# Sequence variants of a minibinder against a Bacillales serine aminopeptidase S33 domain-containing protein

The starting design is a 63-residue minibinder whose three helices lie against a helix and the following loop of its target, a serine aminopeptidase S33 domain-containing protein from Bacillales.

Target sequence: MNARGCNRMSQRGSYNDRDDVQQGIADDGIEASDKVRRTEWRVLGTGVNDLFVREWLPAAGKPKAVICLAHGHGEHGERYAHVAKELAADGYATIAYDHYGHGRSQGKRGHMLSMEAAIADLTLMLEQCAKRHAEIPLFLYGHSMGGNIALNCAIRTKPDLAGLVLTSPWLRLAFKPPAVKEWLGRRLATFWPSLPMSTGLKEEDLFRQNGTEASRSRSMKGDPLSHTIITPRAFTEIQDAGEWAIKHVNELHVPLLLLHGTADRVTSYAASKELADGMREGCDWNPWQDGLHELHNDLQGGEAIACIKAWMNDKL

Starting design: SDFETFFGAVNDPAEMRADIALFQEQLAPQLEHIADDGGTEGDYDGARLYRRIIRRLKEKLAQ

Folding the sequences together gives this model.
Amino acid sequence: MNARGCNRMSQRGSYNDRDDVQQGIADDGIEASDKVRRTEWRVLGTGVNDLFVREWLPAAGKPKAVICLAHGHGEHGERYAHVAKELAADGYATIAYDHYGHGRSQGKRGHMLSMEAAIADLTLMLEQCAKRHAEIPLFLYGHSMGGNIALNCAIRTKPDLAGLVLTSPWLRLAFKPPAVKEWLGRRLATFWPSLPMSTGLKEEDLFRQNGTEASRSRSMKGDPLSHTIITPRAFTEIQDAGEWAIKHVNELHVPLLLLHGTADRVTSYAASKELADGMREGCDWNPWQDGLHELHNDLQGGEAIACIKAWMNDKL
Amino acid sequence: SDFETFFGAVNDPAEMRADIALFQEQLAPQLEHIADDGGTEGDYDGARLYRRIIRRLKEKLAQ
Repeated sequence: MNARGCNRMSQRGSYNDRDDVQQGIADDGIEASDKVRRTEWRVLGTGVNDLFVREWLPAAGKPKAVICLAHGHGEHGERYAHVAKELAADGYATIAYDHYGHGRSQGKRGHMLSMEAAIADLTLMLEQCAKRHAEIPLFLYGHSMGGNIALNCAIRTKPDLAGLVLTSPWLRLAFKPPAVKEWLGRRLATFWPSLPMSTGLKEEDLFRQNGTEASRSRSMKGDPLSHTIITPRAFTEIQDAGEWAIKHVNELHVPLLLLHGTADRVTSYAASKELADGMREGCDWNPWQDGLHELHNDLQGGEAIACIKAWMNDKL
Repeated sequence: SDFETFFGAVNDPAEMRADIALFQEQLAPQLEHIADDGGTEGDYDGARLYRRIIRRLKEKLAQ
């Protein structure tokens, strides 16, 4: 069966009795058809670093499922508010944490303690999701760097997930660095692992603007919580884990939805195709024609979110 | 310091020239950011750091 264009209509779940859980900001200004509750808290993560977490909930009732969301490099969980709103309208709770070195979480910007630490932080977040939302399905959704961490977590720790959603996972870069630069990066990771380096990312490579206020609101320009910094350790840890995950994807035992834009100039579409080809069963591979890196923000962002939603509804 | 550790480990002239090229590539986005938007404190701090690294490598290479 072809990866879905995701035309399937999802049924909205009925409200449960759970009301008015902690919210940092009053629940006002929300239209009746798009009611969303939002709360936030902090968790002590790996290496005793304080991690910022927020949750979006359906306006009333118990969610039908919960999503743990792992954001990409240089961004933060709040950039997914519009995704979480769409999911909440369909009865999903979304919990998104800011990685170490990102957003409102502690840590050196763009750095990583290790891939093992990143996986341990995600494992803690999955435990939080399960405790806050006992006995309902749990999905893991990772984008880019978060897709790498999510995939490695799923293979290595085998959490109890209803499904795994990956968008544009950073398994390899879309271009191949010269061997000299690869060697230099390894040397820097050994002798100067925390050196702040530029990613070189440009917004035009992430998604296309369409002139609307919604599209402009996706921009990271002027966002003090976003950055274009990466350290040699973060880079090498992510690259090594990406190669490892491709080689071990046949050990993944949860359903996978894999979306990657065919025009992505940041992370490798071909690596995602290779990942999908390495999985014998349970991968719904969706090459997103002409899509850039951030499918959820690109011109067909609404369709990408609908695809994810329809897929998850089918796993309930 | 990490700077002194890295600097002490680089002795081959071909490697030093490759390092200089890499750090020059890293410097360019920060200078473009400053020129386009006035830059951030991170852009200015990064530019000072990379200029220092490049200068020290060029001095070592000249010896």

Binder helix 1 gathers around the target's Phe191 and Trp192. Helix 2 forms salt bridges to target Lys181 and Arg187 and reaches the loop as far as Ser198, while helix 3 meets target Trp192 and Pro196. Throughout, residues numbered 180 and above belong to the target.

All structures and mutation effects described here are computational predictions, not measurements.

## 1. Binder position 50

Tryptophan in place of Tyr50 is predicted to impair binding relative to the starting design. The tyrosine hydrogen-bonds to the backbone of target Pro196, and the bulkier indole probably cannot reproduce that geometry. The variant cannot be placed reliably on the target and is dropped.

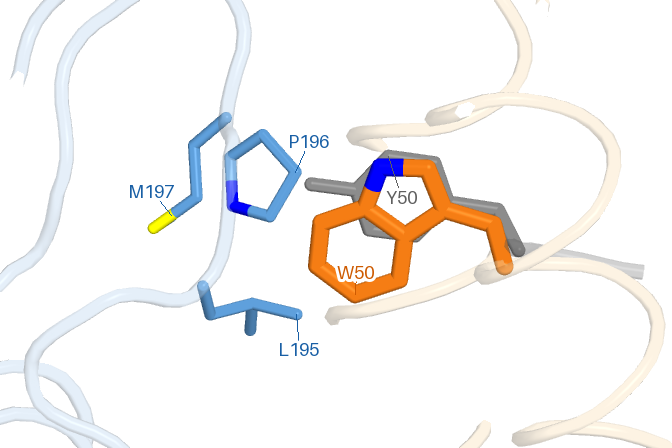
Tryptophan (orange) in place of Tyr50 (gray), with target Leu195, Pro196 and Met197 in blue. Throughout, dashed lines are the polar contacts of just the one model drawn; the text goes by what most predictions agree on, which may be fewer bonds.

## 2. Binder position 2

With phenylalanine in place of Asp2, predicted affinity falls, so the starting design remains the current lead. Aspartate touches target Trp192 and hydrogen-bonds to Ser194. A phenyl ring cannot make that bond, a plausible cause, although the variant's position on the target is uncertain.

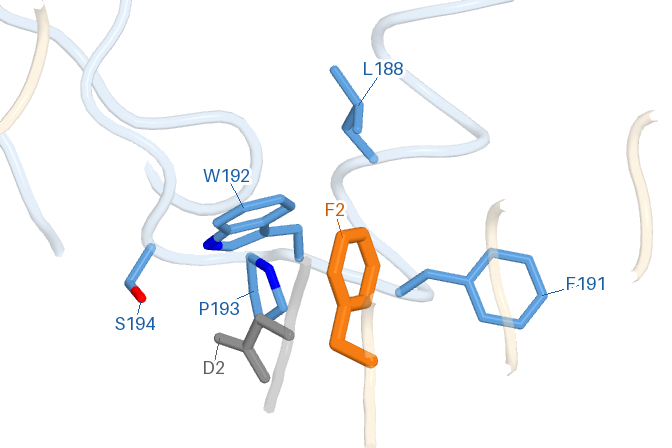
Phenylalanine in place of Asp2, near target Trp192, Pro193 and Ser194.

## 3. Binder position 23

Valine in place of Phe23 is predicted to be damaging and is not kept. The original ring rests against target Leu195. No dependable arrangement emerges for the variant, but valine is likely too short to fill the same hydrophobic space.

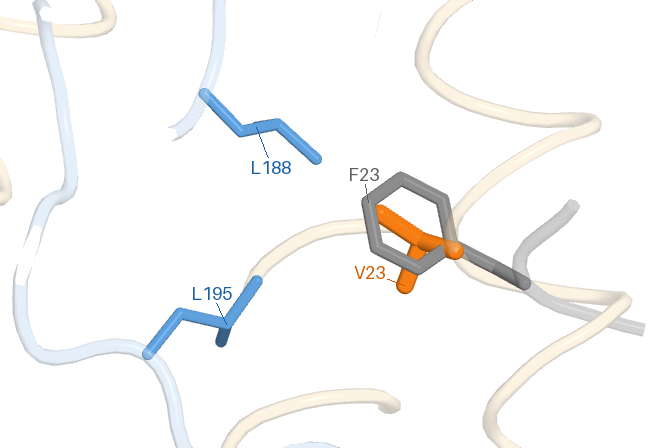
Valine in place of Phe23, with target Leu188 and Leu195.

## 4. Binder position 46

Leucine in place of Gly46 is predicted to improve binding, and this variant becomes the current lead. Glycine has no consistent target contact, whereas leucine reaches Pro196, and binder Tyr50 gains a hydrogen bond to the backbone of target Ser198. Leucine probably adds nonpolar burial and may also steady helix 3.

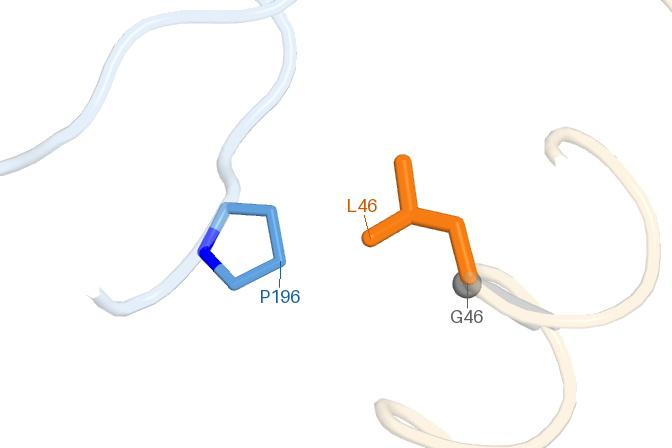
Leucine in place of Gly46, beside target Pro196.

## 5. Binder position 15

Tryptophan in place of Glu15 leaves predicted affinity about the same, and glutamate stays. The indole keeps the contact with target Trp183 and adds Leu184, but the salt bridge to Arg187 goes, as does binder Tyr50's bond to Ser198. The gains and losses may cancel.

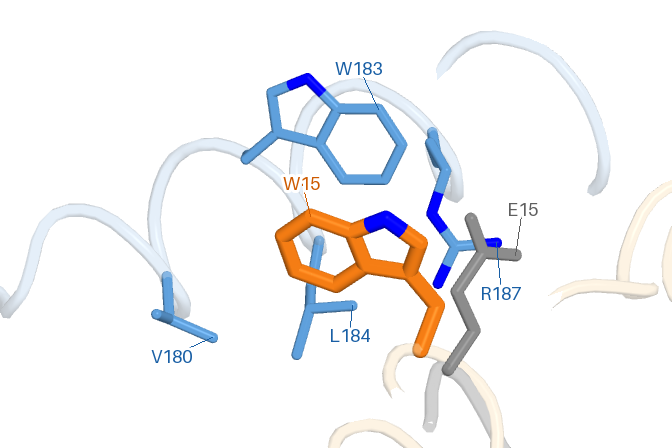
Tryptophan in place of Glu15, with target Trp183, Leu184 and Arg187.

## 6. Binder position 2

With glutamate in place of Asp2, the modelled interaction gets stronger, and the mutation is carried forward. Glutamate retains the contacts with target Trp192 and Ser194, adding one with Pro193 and a hydrogen bond to the Ser194 backbone. Binder Phe6 also picks up contact with Phe191. Unlike phenylalanine, glutamate offers extra reach while keeping the carboxylate, which seems to suit this loop.

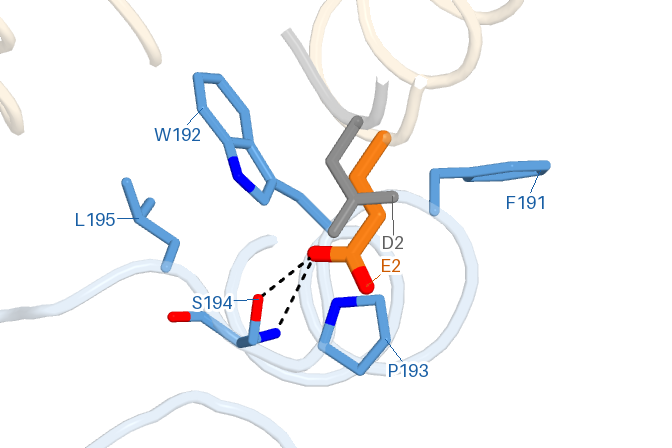
Glutamate in place of Asp2, alongside target Trp192, Pro193 and Ser194.

## 7. Binder position 50

Isoleucine in place of Tyr50 is predicted to impair binding severely and is discarded. The variant has no trustworthy placement. Isoleucine lacks both the ring and the hydroxyl that bonds to the backbone of target Pro196. Together with the tryptophan result, this suggests that the site needs tyrosine's particular reach and polar tip.

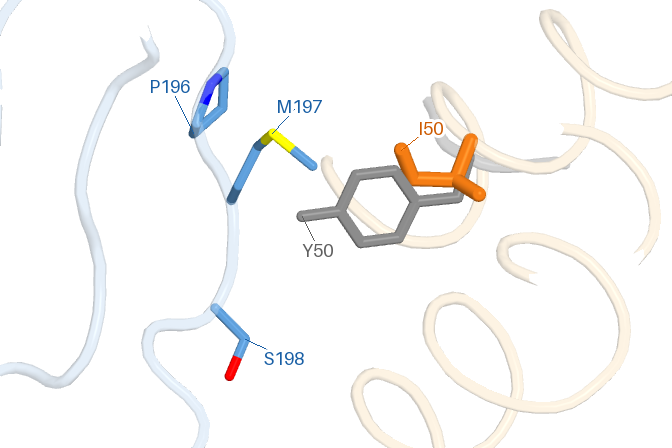
Isoleucine in place of Tyr50, laid onto the earlier design's pose, with target Pro196, Met197 and Ser198.

## 8. Binder position 6

With serine in place of Phe6, predicted affinity falls sharply, and the current lead stands. The ring nestles among target Leu188, Phe191 and Trp192. A small polar side chain would presumably leave this hydrophobic cluster uncovered, though the variant's own contacts cannot be assigned with confidence.

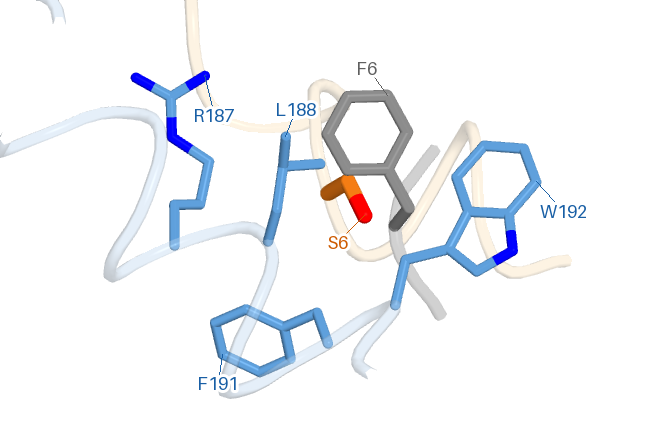
Serine in place of Phe6, with target Leu188, Phe191 and Trp192.

## 9. Binder position 19

Tyrosine in place of Asp19 is predicted to be highly advantageous and joins the current lead. The salt bridge to target Arg187 gives way to a ring lying against Leu184 and Leu188, with a hydrogen bond to the Leu184 backbone. The backbone of binder Ala9 also gains a bond to Arg187. Covering the leucines appears to be worth much more than the charge pair.

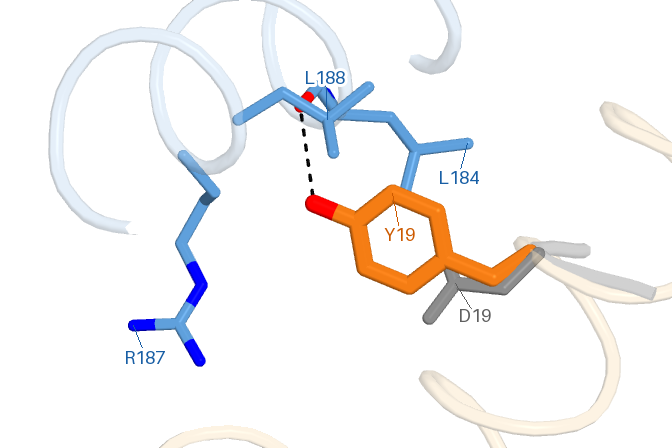
Tyrosine in place of Asp19, facing target Leu184, Arg187 and Leu188.

## 10. Binder position 22

Isoleucine in place of Leu22 is predicted to be tolerated, but brings no gain and is not adopted. Both isomers touch target Leu184, so they probably supply similar nonpolar surface. Binder Tyr50 loses its bond to the Ser198 backbone without evident cost.

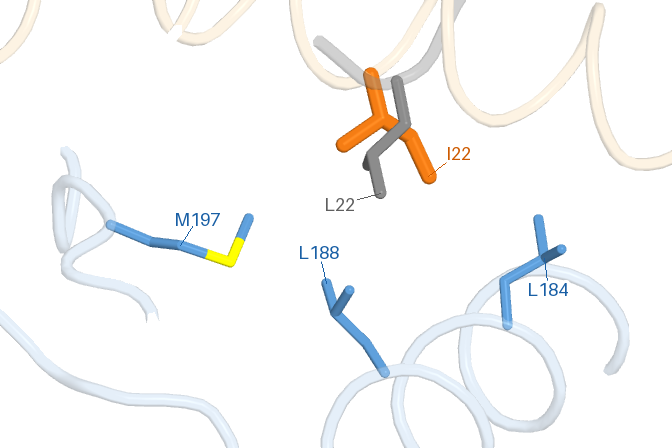
Isoleucine in place of Leu22, near target Leu184, Leu188 and Met197.

## 11. Binder position 3

With glutamate in place of Phe3, predicted affinity rises, making this variant the current lead. Either side chain leans on target Trp192, and binder Tyr50's bond to the Ser198 backbone is lost. The contacts do not explain the improvement.

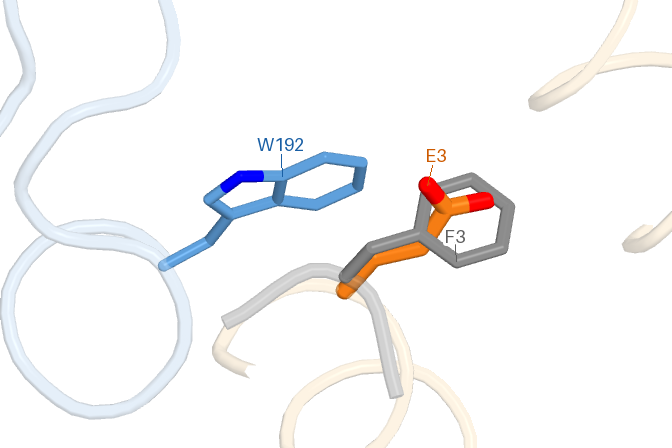
Glutamate in place of Phe3, next to target Trp192.

## 12. Binder position 18

Leucine in place of Ala18 makes little difference to the modelled interaction, so alanine is retained. Alanine already meets target Leu184, and leucine extends to Val180 as well. That extra contact may be too peripheral to matter.

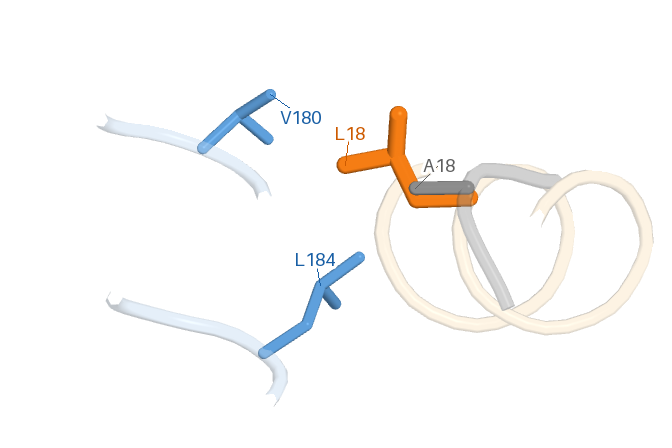
Leucine in place of Ala18, with target Val180 and Leu184.

## 13. Binder position 25

Phenylalanine in place of Glu25 is predicted to be neutral, leaving the current lead unchanged. Glutamate forms a salt bridge with target Lys181, which the ring only grazes. The bridge apparently contributes little, as is common for charge pairs exposed to water.

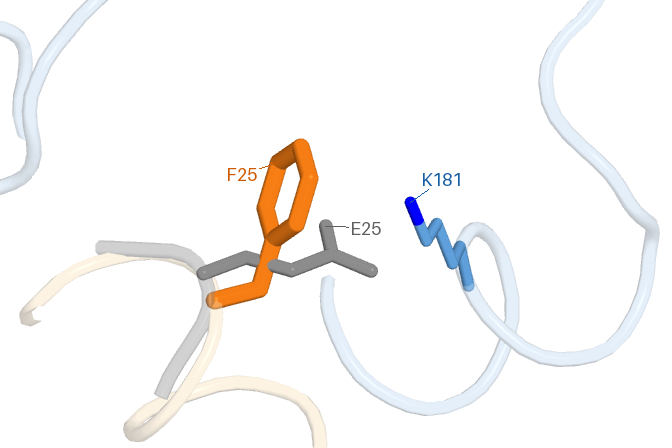
Phenylalanine in place of Glu25, near target Lys181.

## 14. Binder position 29

Isoleucine in place of Pro29 is predicted to improve binding and is kept. Proline makes no lasting target contact, while isoleucine sits against Ser198. Binder Gln30 and Tyr50 gain hydrogen bonds to that serine, and binder Glu32 pairs with target Lys202, although packing is lost between binder Gln26 and Ser198 and between binder Leu49 and Leu195. Removing a proline may let helix 2 settle more favorably along the loop.

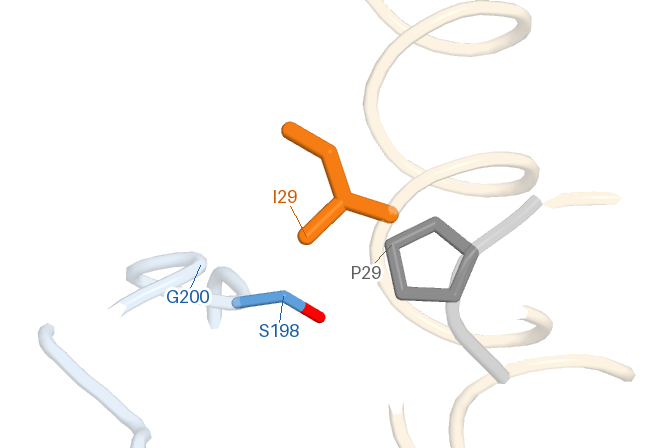
Isoleucine in place of Pro29, with target Ser198 and Gly200.

## 15. Binder position 19

With phenylalanine in place of Tyr19, predicted affinity holds steady, and tyrosine stays. The ring still covers target Leu184 and Leu188 and now touches Arg187, which binder Glu15 stops packing against. The hydrogen bond to Leu184 disappears, suggesting that the ring accounts for most of the advantage over aspartate.

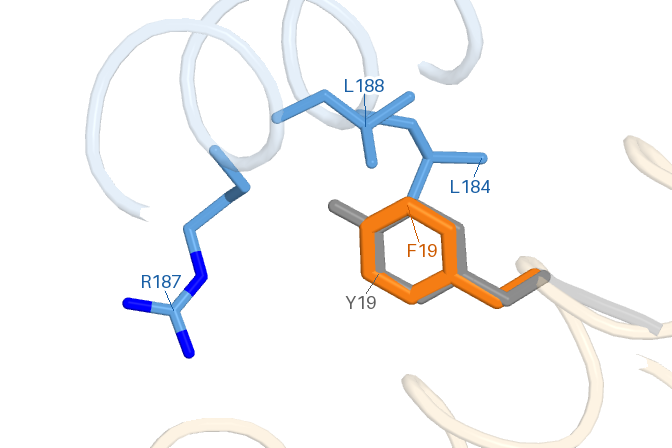
Phenylalanine in place of Tyr19, facing target Leu184, Arg187 and Leu188.

## 16. Binder position 29

Leucine in place of Ile29 is predicted to be tolerated without benefit and is not carried forward. The side chain's contact shifts from target Ser198 to Gly200. This fits the idea that replacing proline matters more than the exact contact made.

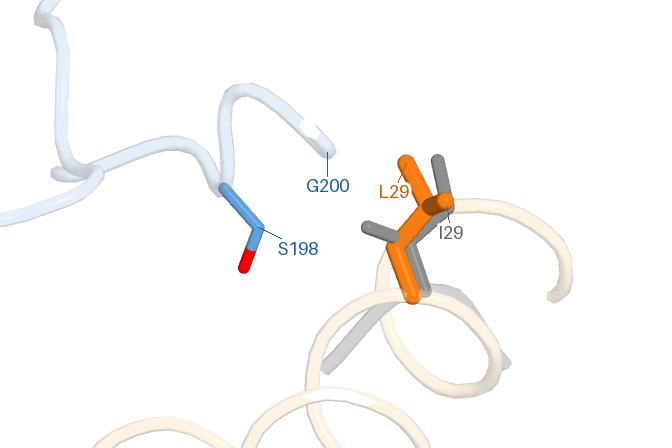
Leucine in place of Ile29, beside target Ser198 and Gly200.

## 17. Binder position 46

Arginine in place of Leu46 leaves the modelled interaction about as strong, and the current lead keeps leucine. Both residues contact target Pro196 and Ile229, so arginine's aliphatic stem probably stands in for leucine. Contacts from binder Ile29, Gln30 and Tyr50 to target Ser198 are lost with no clear penalty.

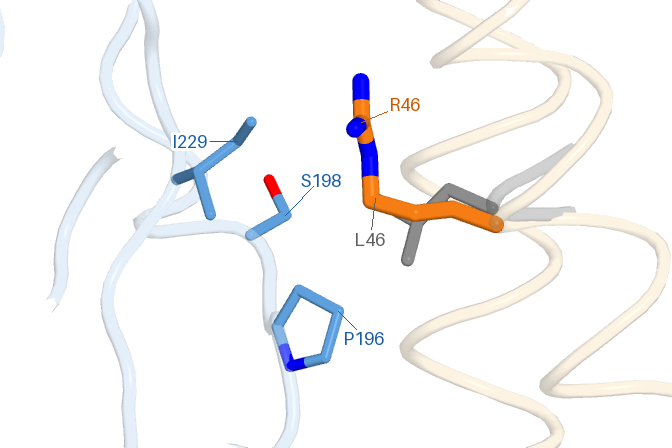
Arginine in place of Leu46, with target Pro196, Ser198 and Ile229.

## The best design and what the target favors

The best design carries Glu2, Glu3, Tyr19, Ile29 and Leu46. It is predicted to bind far better than the starting design, and its interface is modelled with confidence.

Final sequence: SEEETFFGAVNDPAEMRAYIALFQEQLAIQLEHIADDGGTEGDYDLARLYRRIIRRLKEKLAQ

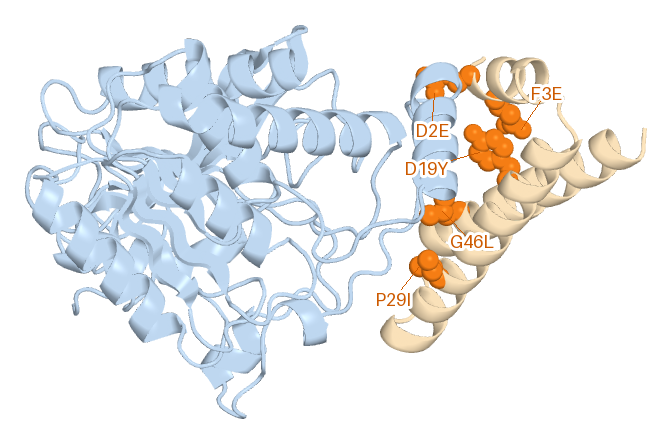
The final complex, with the target pale blue, the binder pale orange and side chains that differ from the start as orange spheres.

The predictions favor aromatic side chains over the target's hydrophobic surface: binder Phe6 against Leu188 and Trp192, Phe23 against Leu195, and tyrosine or phenylalanine at position 19 over Leu184 and Leu188. Along the target loop, they favor well-placed hydrogen bonds, from glutamate at binder position 2 to Ser194 and from Tyr50 to the Pro196 backbone.

Binder position 46 does better with a side chain that reaches target Pro196, whether leucine or arginine, and position 29 with isoleucine or leucine. Glutamate is preferred to phenylalanine at position 3, for unclear reasons. Positions 15, 18, 22 and 25 each accept the one replacement tried, even where a salt bridge is lost.

The predictions argue against shrinking the binder's rings at positions 6 and 23, replacing Tyr50, or using phenylalanine at position 2, aspartate at 19, proline at 29 or glycine at 46.